The site on this STAS/SEC14 domain-containing protein from Hymenobacteraceae posed a problem of mixed chemistry: a minibinder had to satisfy a strand's backbone hydrogen bonds while covering the greasy and charged side chains of neighbouring helices. All structures and binding effects here were computed, not measured in a laboratory.

Target sequence: MGYLTEENIKTGARAYTQALAEAGYKCVLNDTRLIIGSWDHSIDWVVNEWAPSAAKAGLKRFAMLANPESLGESSASTFLSEVKAFEARSFDNLDTARKWLAEAYTR

Starting binder: QYVRRRRVRLDIEDDDGRVVSVEAEIITIGGGGRAFKILRARVRARDKNGREISVLFFVPLLSDDDDDDDEAIELLRELIREFLRSLRQ

The predicted pose of the binder on its target:
């Protein structure tokens, strides 16, 4: 739980959206393997407020790198099951995440 | 709490000695000597088939030292290096 407050998550998520708008990129690699705290308290906001704004900014594919041993995996799994605004998947290694993101450039 | 943004240039050397230069940003949300950091980088590279791929990297990180970005920078460098290596496979 440490420093994963609702306010910190919102500040971070807004930075994600700003970066997407500035770059014009459609693929994100979000490496959460070092996050050990639950963020269940923010899932509703992230799914219902942040995700639509990120999709409007151009996000198409959102890959999460997750460590199955991490305590945050449960929050990530819930987020991934609820998000509808873009394609989102979890991966346990970079190579499979990269291959999935690369498919956006063959469509 | 406060928000600090730091831009850095990372040179990533792969196993073949090739160097890719990436602009990165570290966003620190901190107070009291501890911080939530978000590392971000825009990476544009070609895979082995010549396809250009553009990925925005985000690495959230909990830190015990809001003033020291060295660990964060090295984590981001290693992630991008691994990604670039994977593009050749």
């Amino acid at each position: 739980m440490g420093y994963l407050t609702e306010e910190n998550i919102k500040t971070g998520a807004r930075a994600y959206t700003q970066a997407l708008a500035e770059a014009g990129y459609k693929c994100v690699l979000n490496d959460t393997r070092l996050i050990i705290g639950s963020w269940d308290h923010s899932i509703d906001w992230v799914v219902n407020e942040w995700a639509p704004s990120a999709a409007k900014a151009g996000l198409k594919r959102f890959a999460m790198l997750a460590n199955p041993e991490s305590l945050g995996e449960s929050s990530a799994s819930t987020f991934l099951s609820e998000v509808k605004a873009f394609e989102a998947r979890s991966f346990d290694n970079l190579d499979t995440a990269r291959k999935w993101l690369a498919e956006a450039y063959t469509r | 709490q406060y928000v600090r943004r730091r831009r850095v240039r990372l040179d990533i050397e792969d196993d073949d000695g090739r160097v890719v230069s990436v602009e990165a940003e570290i966003i620190t949300i901190g107070g009291g000597g501890r911080a939530f950091k978000i590392l971000r980088a825009r990476v544009r590279a070609r895979d082995k088939n010549g396809r250009e791929i553009s990925v925005l990297f985000f690495v959230p990180l909990l830190s015990d030292d809001d003033d020291d970005d060295d660990e964060a920078i090295e984590l981001l460098r290693e992630l991008i290096r691994e990604f670039l290596r994977s593009l050749r496979q």

The binder's fourth strand paired with target Cys27 to Asp31, and its helix lay against target Leu94 and Arg98. Each mutant was built on the best design so far and compared with it.

## Mutant 1: E82Y

Binder Glu82, in the helix, rested against target Leu94. Predicted binding with E82Y was far weaker. The tyrosine only grazed Leu94, although binder Leu79 reached target Leu29. A rigid ring may have fitted poorly where a flexible chain had lain.

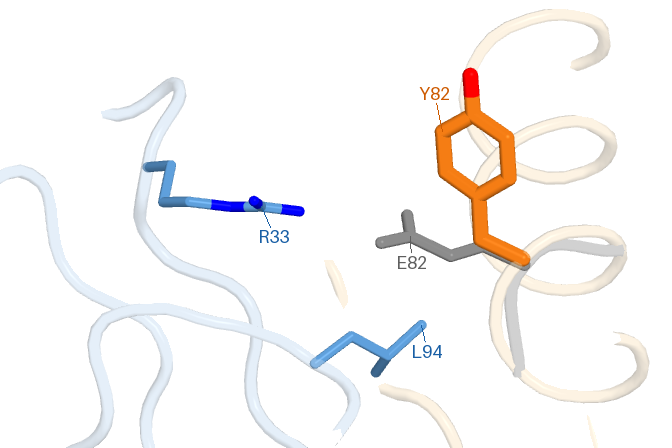
E82Y near target Arg33 and Leu94, with the old side chain gray, the new one orange and target residues blue. Throughout, dashed lines are the polar contacts of just the one model drawn; some don't hold up in repeat predictions, and the text doesn't count them.

## Mutant 2: R51K, I53T, L62P

Along the binder's fourth strand, Arg51 hydrogen-bonded to the backbone of target Ala102, Ile53 touched target Ala102 and Tyr105, and Leu62 met target Tyr3. Predicted affinity went down. Lys51 bonded to Tyr105's backbone instead, Thr53 lost Ala102, and Pro62 shifted to target Gly2 and Ile35. Thinner hydrophobic cover perhaps contributed, but no edit was isolated.

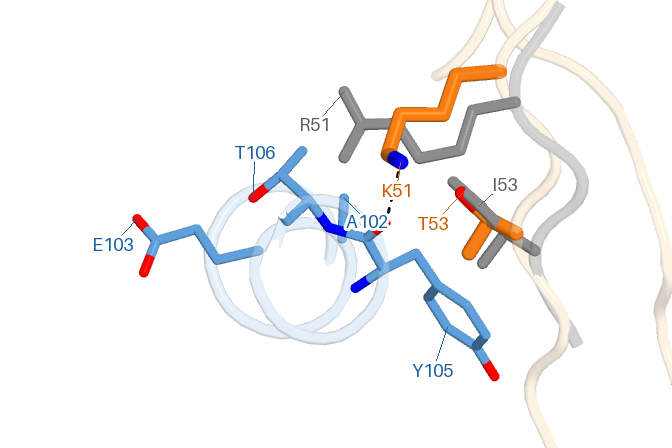
R51K and I53T beside target Ala102, Glu103, Tyr105 and Thr106.

## Mutant 3: V55W, D64L, S86R

Binder Val55 sat among target Cys27, Leu29 and Leu101, Asp64 had no lasting partner, and Ser86 hydrogen-bonded to target Asp95 and Arg98. Computed affinity was far lower, and the binder could not be placed reliably. Tryptophan crowding or repulsion between arginines were both possible causes.

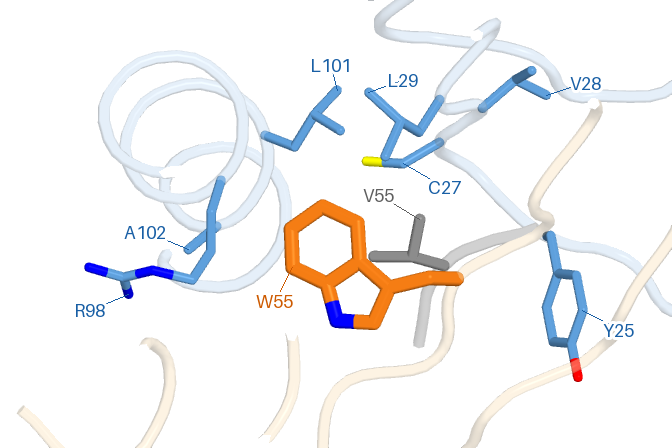
V55W among target residues including Cys27, Leu29 and Leu101.

## Mutant 4: R34G, I38L, P60V

In the binder's third strand, Arg34 touched target Tyr3 and Ile38 covered target Gly12; in the fourth, Pro60 met target Thr32 and Ile35. The predicted outcome was a large loss. No dependable bound structure emerged, leaving no contacts to explain it.

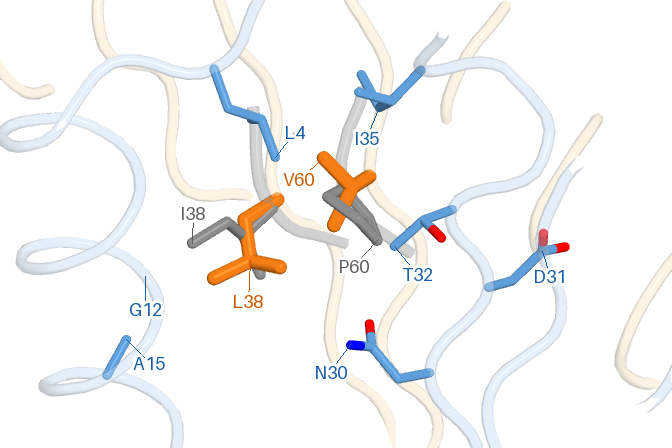
P60V and I38L near target residues including Gly12, Thr32 and Ile35.

## Mutant 5: I29N, R51S, E82V

Binder Ile29 leaned on target Thr11, Arg51 reached target Ala102, Tyr105 and Thr106, and Glu82 touched target Leu94. The modelled mutant plausibly bound much worse. Val82 kept Leu94, but Asn29 hardly reached Thr11 and Ser51 lost steady contact. Target Gly12 and Ala19 also lost binder partners, so several losses may have added up.

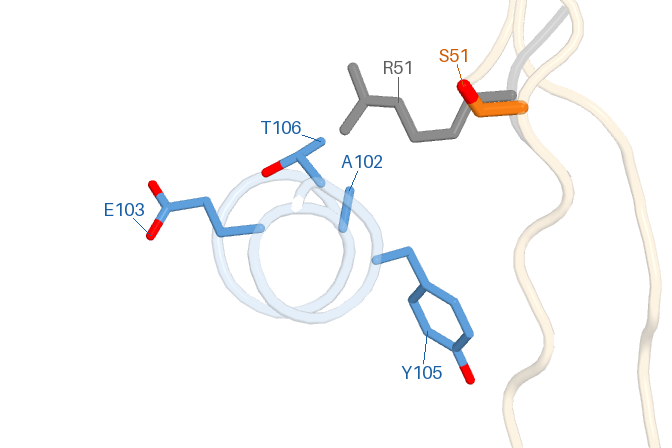
R51S beside target Ala102, Glu103, Tyr105 and Thr106.

## Mutant 6: V55F

Binder Val55 nestled against target Cys27, Leu29 and Leu101. Introducing V55F gave much looser predicted binding. The ring kept Leu101 but traded the strand residues for target Arg98, while binder Arg51 lost its bond to target Ala102. The space was probably too small for an aromatic, consistent with the earlier tryptophan mutant.

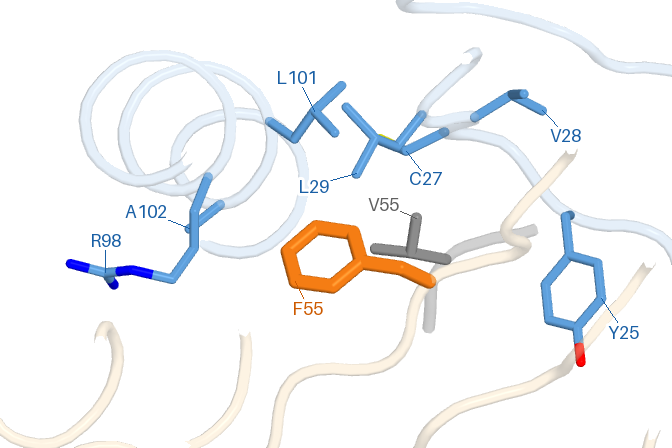
V55F among target residues including Cys27, Leu29, Arg98 and Leu101.

## Mutant 7: Q89N

Gln89, the binder's last residue, only brushed target Asp95. Predicted binding with Q89N was stronger. Asn89 hydrogen-bonded to Asp95, while binder Ser86 gave up its own bond there. The shorter amide may have met the carboxylate with better geometry. Q89N was carried forward.

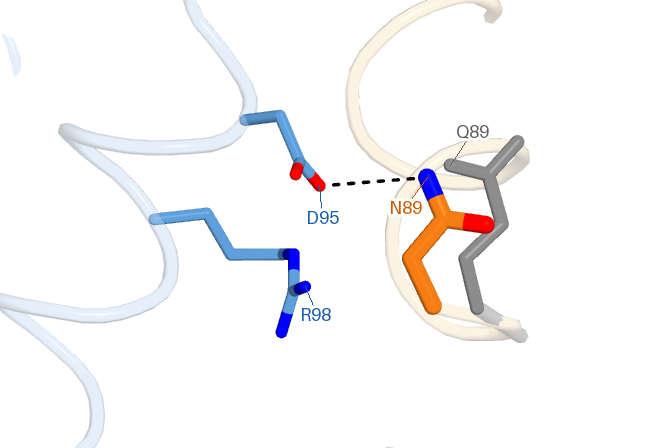
Q89N beside target Asp95 and Arg98.

## Mutant 8: E82K, F83W, S86N

In the binder helix, Glu82 and Phe83 touched target Leu94, while Phe83 and Ser86 engaged target Arg98. Predicted affinity stayed about flat. Lys82 kept Leu94 and Trp83 added target Leu29 and Leu101, but Asn86 lacked serine's side-chain bond to Arg98, and binder Asn89 lost its bond to target Asp95. Extra packing may have offset the polar losses.

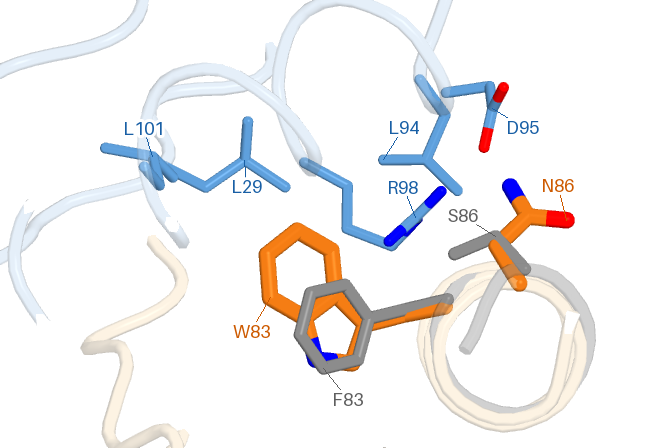
F83W and S86N with target Leu29, Leu94, Asp95, Arg98 and Leu101.

## Mutant 9: R34F, F58L, L61F

Binder Arg34 hydrogen-bonded to target Tyr3, Phe58 lay against target Tyr16 and Asn30, and Leu61 skimmed target Ile35. Computed affinity was similar. Phe34 moved to target Met1 and Gly2, Leu58 added target Val28, and Phe61 found target Leu34. Strand pairing survived at 58, perhaps explaining the tolerance.

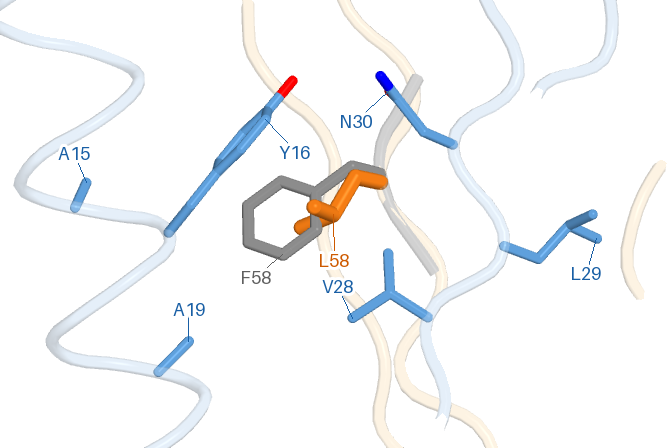
F58L near target residues including Tyr16, Val28 and Asn30.

## Mutant 10: F83Y

Binder Phe83 lay against target Leu94 and Arg98. The predicted outcome of F83Y was a wash. Tyrosine kept both contacts, and its hydroxyl apparently added nothing.

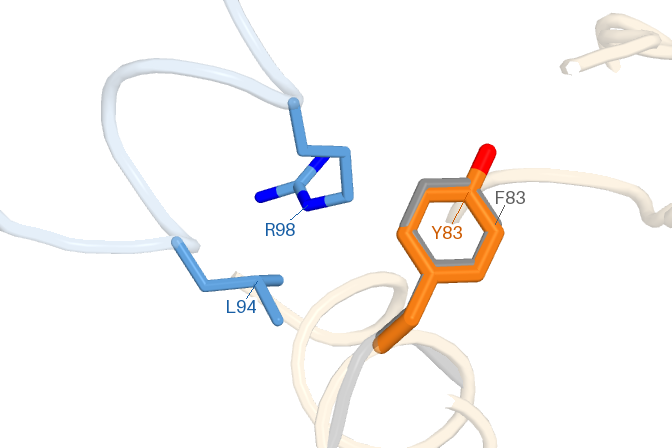
F83Y beside target Leu94 and Arg98.

## Mutant 11: F36V, E52K

Binder Phe36, in the third strand, covered target Leu4 and Asn8, while Glu52 scarcely reached target Tyr105. The modelled mutant plausibly bound far worse. Lys52 stayed peripheral, and Val36 lost Leu4. Valine was possibly too short, although the charge reversal could also have mattered.

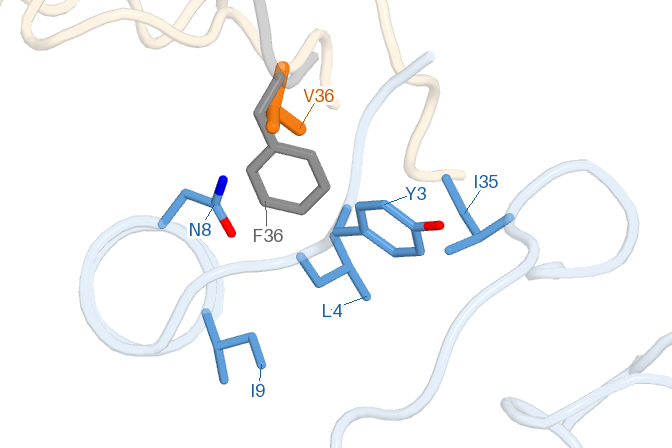
F36V near target residues including Leu4 and Asn8.

## Mutant 12: L62N

Binder Leu62 rested on target Tyr3. Introducing L62N left predicted binding roughly steady. Asparagine kept Tyr3 and hydrogen-bonded to the backbone of target Ile36, while binder Pro60 lost target Thr32. These changes may have cancelled, and the edit was not kept.

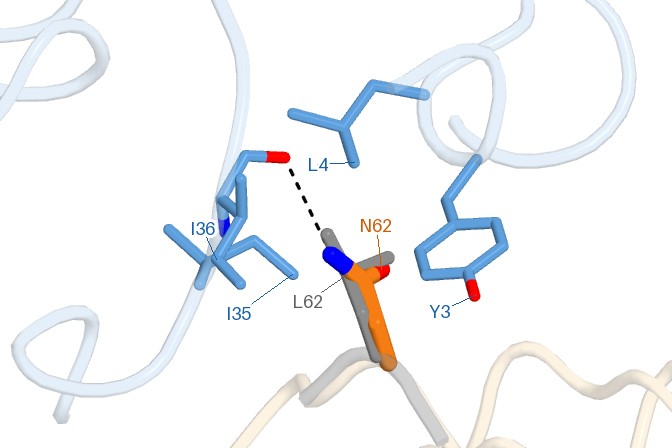
L62N with target Tyr3, Leu4, Ile35 and Ile36.

## Mutant 13: L56F, P60Q, L87D

Binder Leu56 touched target Ala19, Leu20 and Val28, Pro60 met target Thr32 and Ile35, and Leu87 lay along target Arg98. Predicted binding was far weaker. Yet Phe56 added target Ala23 and Tyr25, Gln60 hydrogen-bonded to target Tyr16 and Asn30, and Asp87 formed a salt bridge with Arg98. Binder Arg51 and Ser86 lost bonds, hinting at a shifted fit, but the contacts did not clearly explain the drop.

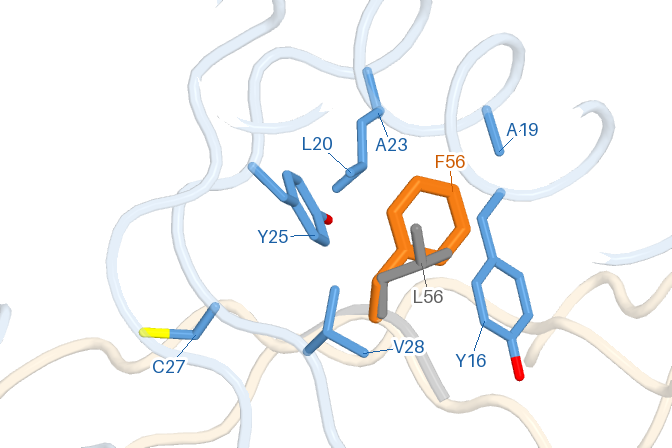
L56F among target residues including Ala19, Leu20, Ala23, Tyr25 and Val28.

## Mutant 14: F36L, S54P, F83Y

Binder Phe36 covered target Leu4 and Asn8, Ser54 touched target Tyr25 and bonded through its backbone to target Tyr105, and Phe83 met target Leu94 and Arg98. Predicted affinity went up sharply. Leu36 and Tyr83 kept their partners, and Pro54 kept its own while also packing against Tyr105. Binder Gln1 and Arg5 gained bonds to target Thr11 and Gln18, though Arg51 lost target Ala102.

Because F83Y alone had been neutral, the likelier contributors were proline's ring between two tyrosines, a better-fitting leucine, or both. All three edits were carried forward.

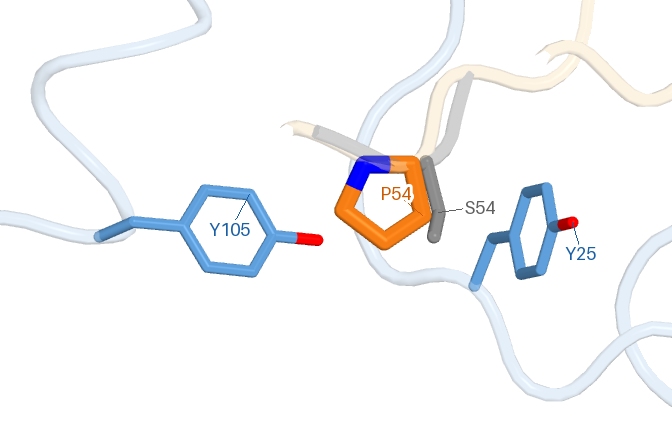
S54P with target Tyr25 and Tyr105.

## Mutant 15: F57I, L62N

Binder Phe57 touched target Leu29, and Leu62 now lay against target Gly2, Tyr3 and Leu4. Computed affinity was higher. Ile57 kept Leu29, while Asn62 touched Tyr3, Ile35 and Ile36 on the target and bonded to Ile36's backbone. L62N had been neutral earlier, so strand-friendly isoleucine may have helped, but the background had changed. Both edits were carried forward.

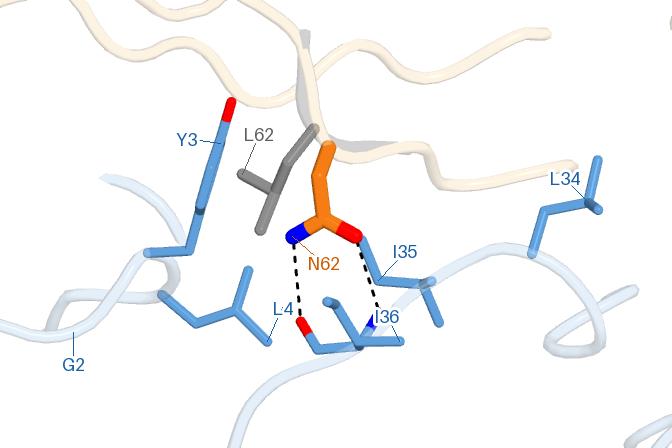
L62N near target residues including Tyr3, Ile35 and Ile36.

## Mutant 16: R34G, N62L

Binder Arg34 and Asn62 both touched target Tyr3, and Asn62 bonded to target Ile36. The predicted outcome was essentially a draw. Gly34 made almost no contact, Leu62 returned to target Gly2, Tyr3 and Leu4, and binder Asp64 picked up target Met1. This edge seemed able to trade contacts freely. Neither edit was kept.

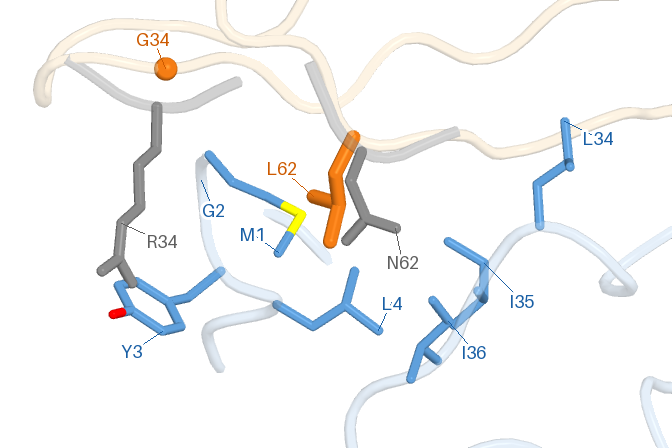
N62L and R34G near target residues including Met1, Gly2, Tyr3 and Leu4.

## What the target wanted

The best design overall was mutant 15, carrying F36L, S54P, F57I, L62N, F83Y and Q89N. It was predicted to bind far better than the start, with a confidently modelled interface.

Final binder: QYVRRRRVRLDIEDDDGRVVSVEAEIITIGGGGRALKILRARVRARDKNGREIPVLIFVPLNSDDDDDDDEAIELLRELIREYLRSLRN

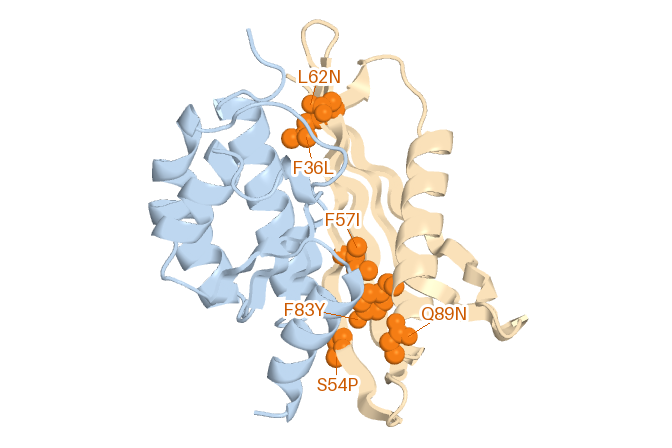
The final complex, with the target pale blue, the binder pale orange and side chains changed from the start as orange spheres.

The predictions favored a binder strand paired through Leu56 and Phe58 with target Cys27, Leu29 and Asp31, flanked by closely fitted hydrophobic groups. On the binder, that meant small valine at 55 and, as parts of combined edits, proline at 54, isoleucine at 57 and leucine at 36. They also favored an aromatic at 83 over target Leu94 and Arg98, and asparagine at 89 for target Asp95. Binder positions 34 and 62 appeared permissive.

The clearest things to avoid were aromatics at binder positions 55 and 82. Shortening binder residues 36 or 51 too far, or replacing Pro60, was also suspect, though tested only in combination. Throughout, the predictions favored fit over simply adding contacts.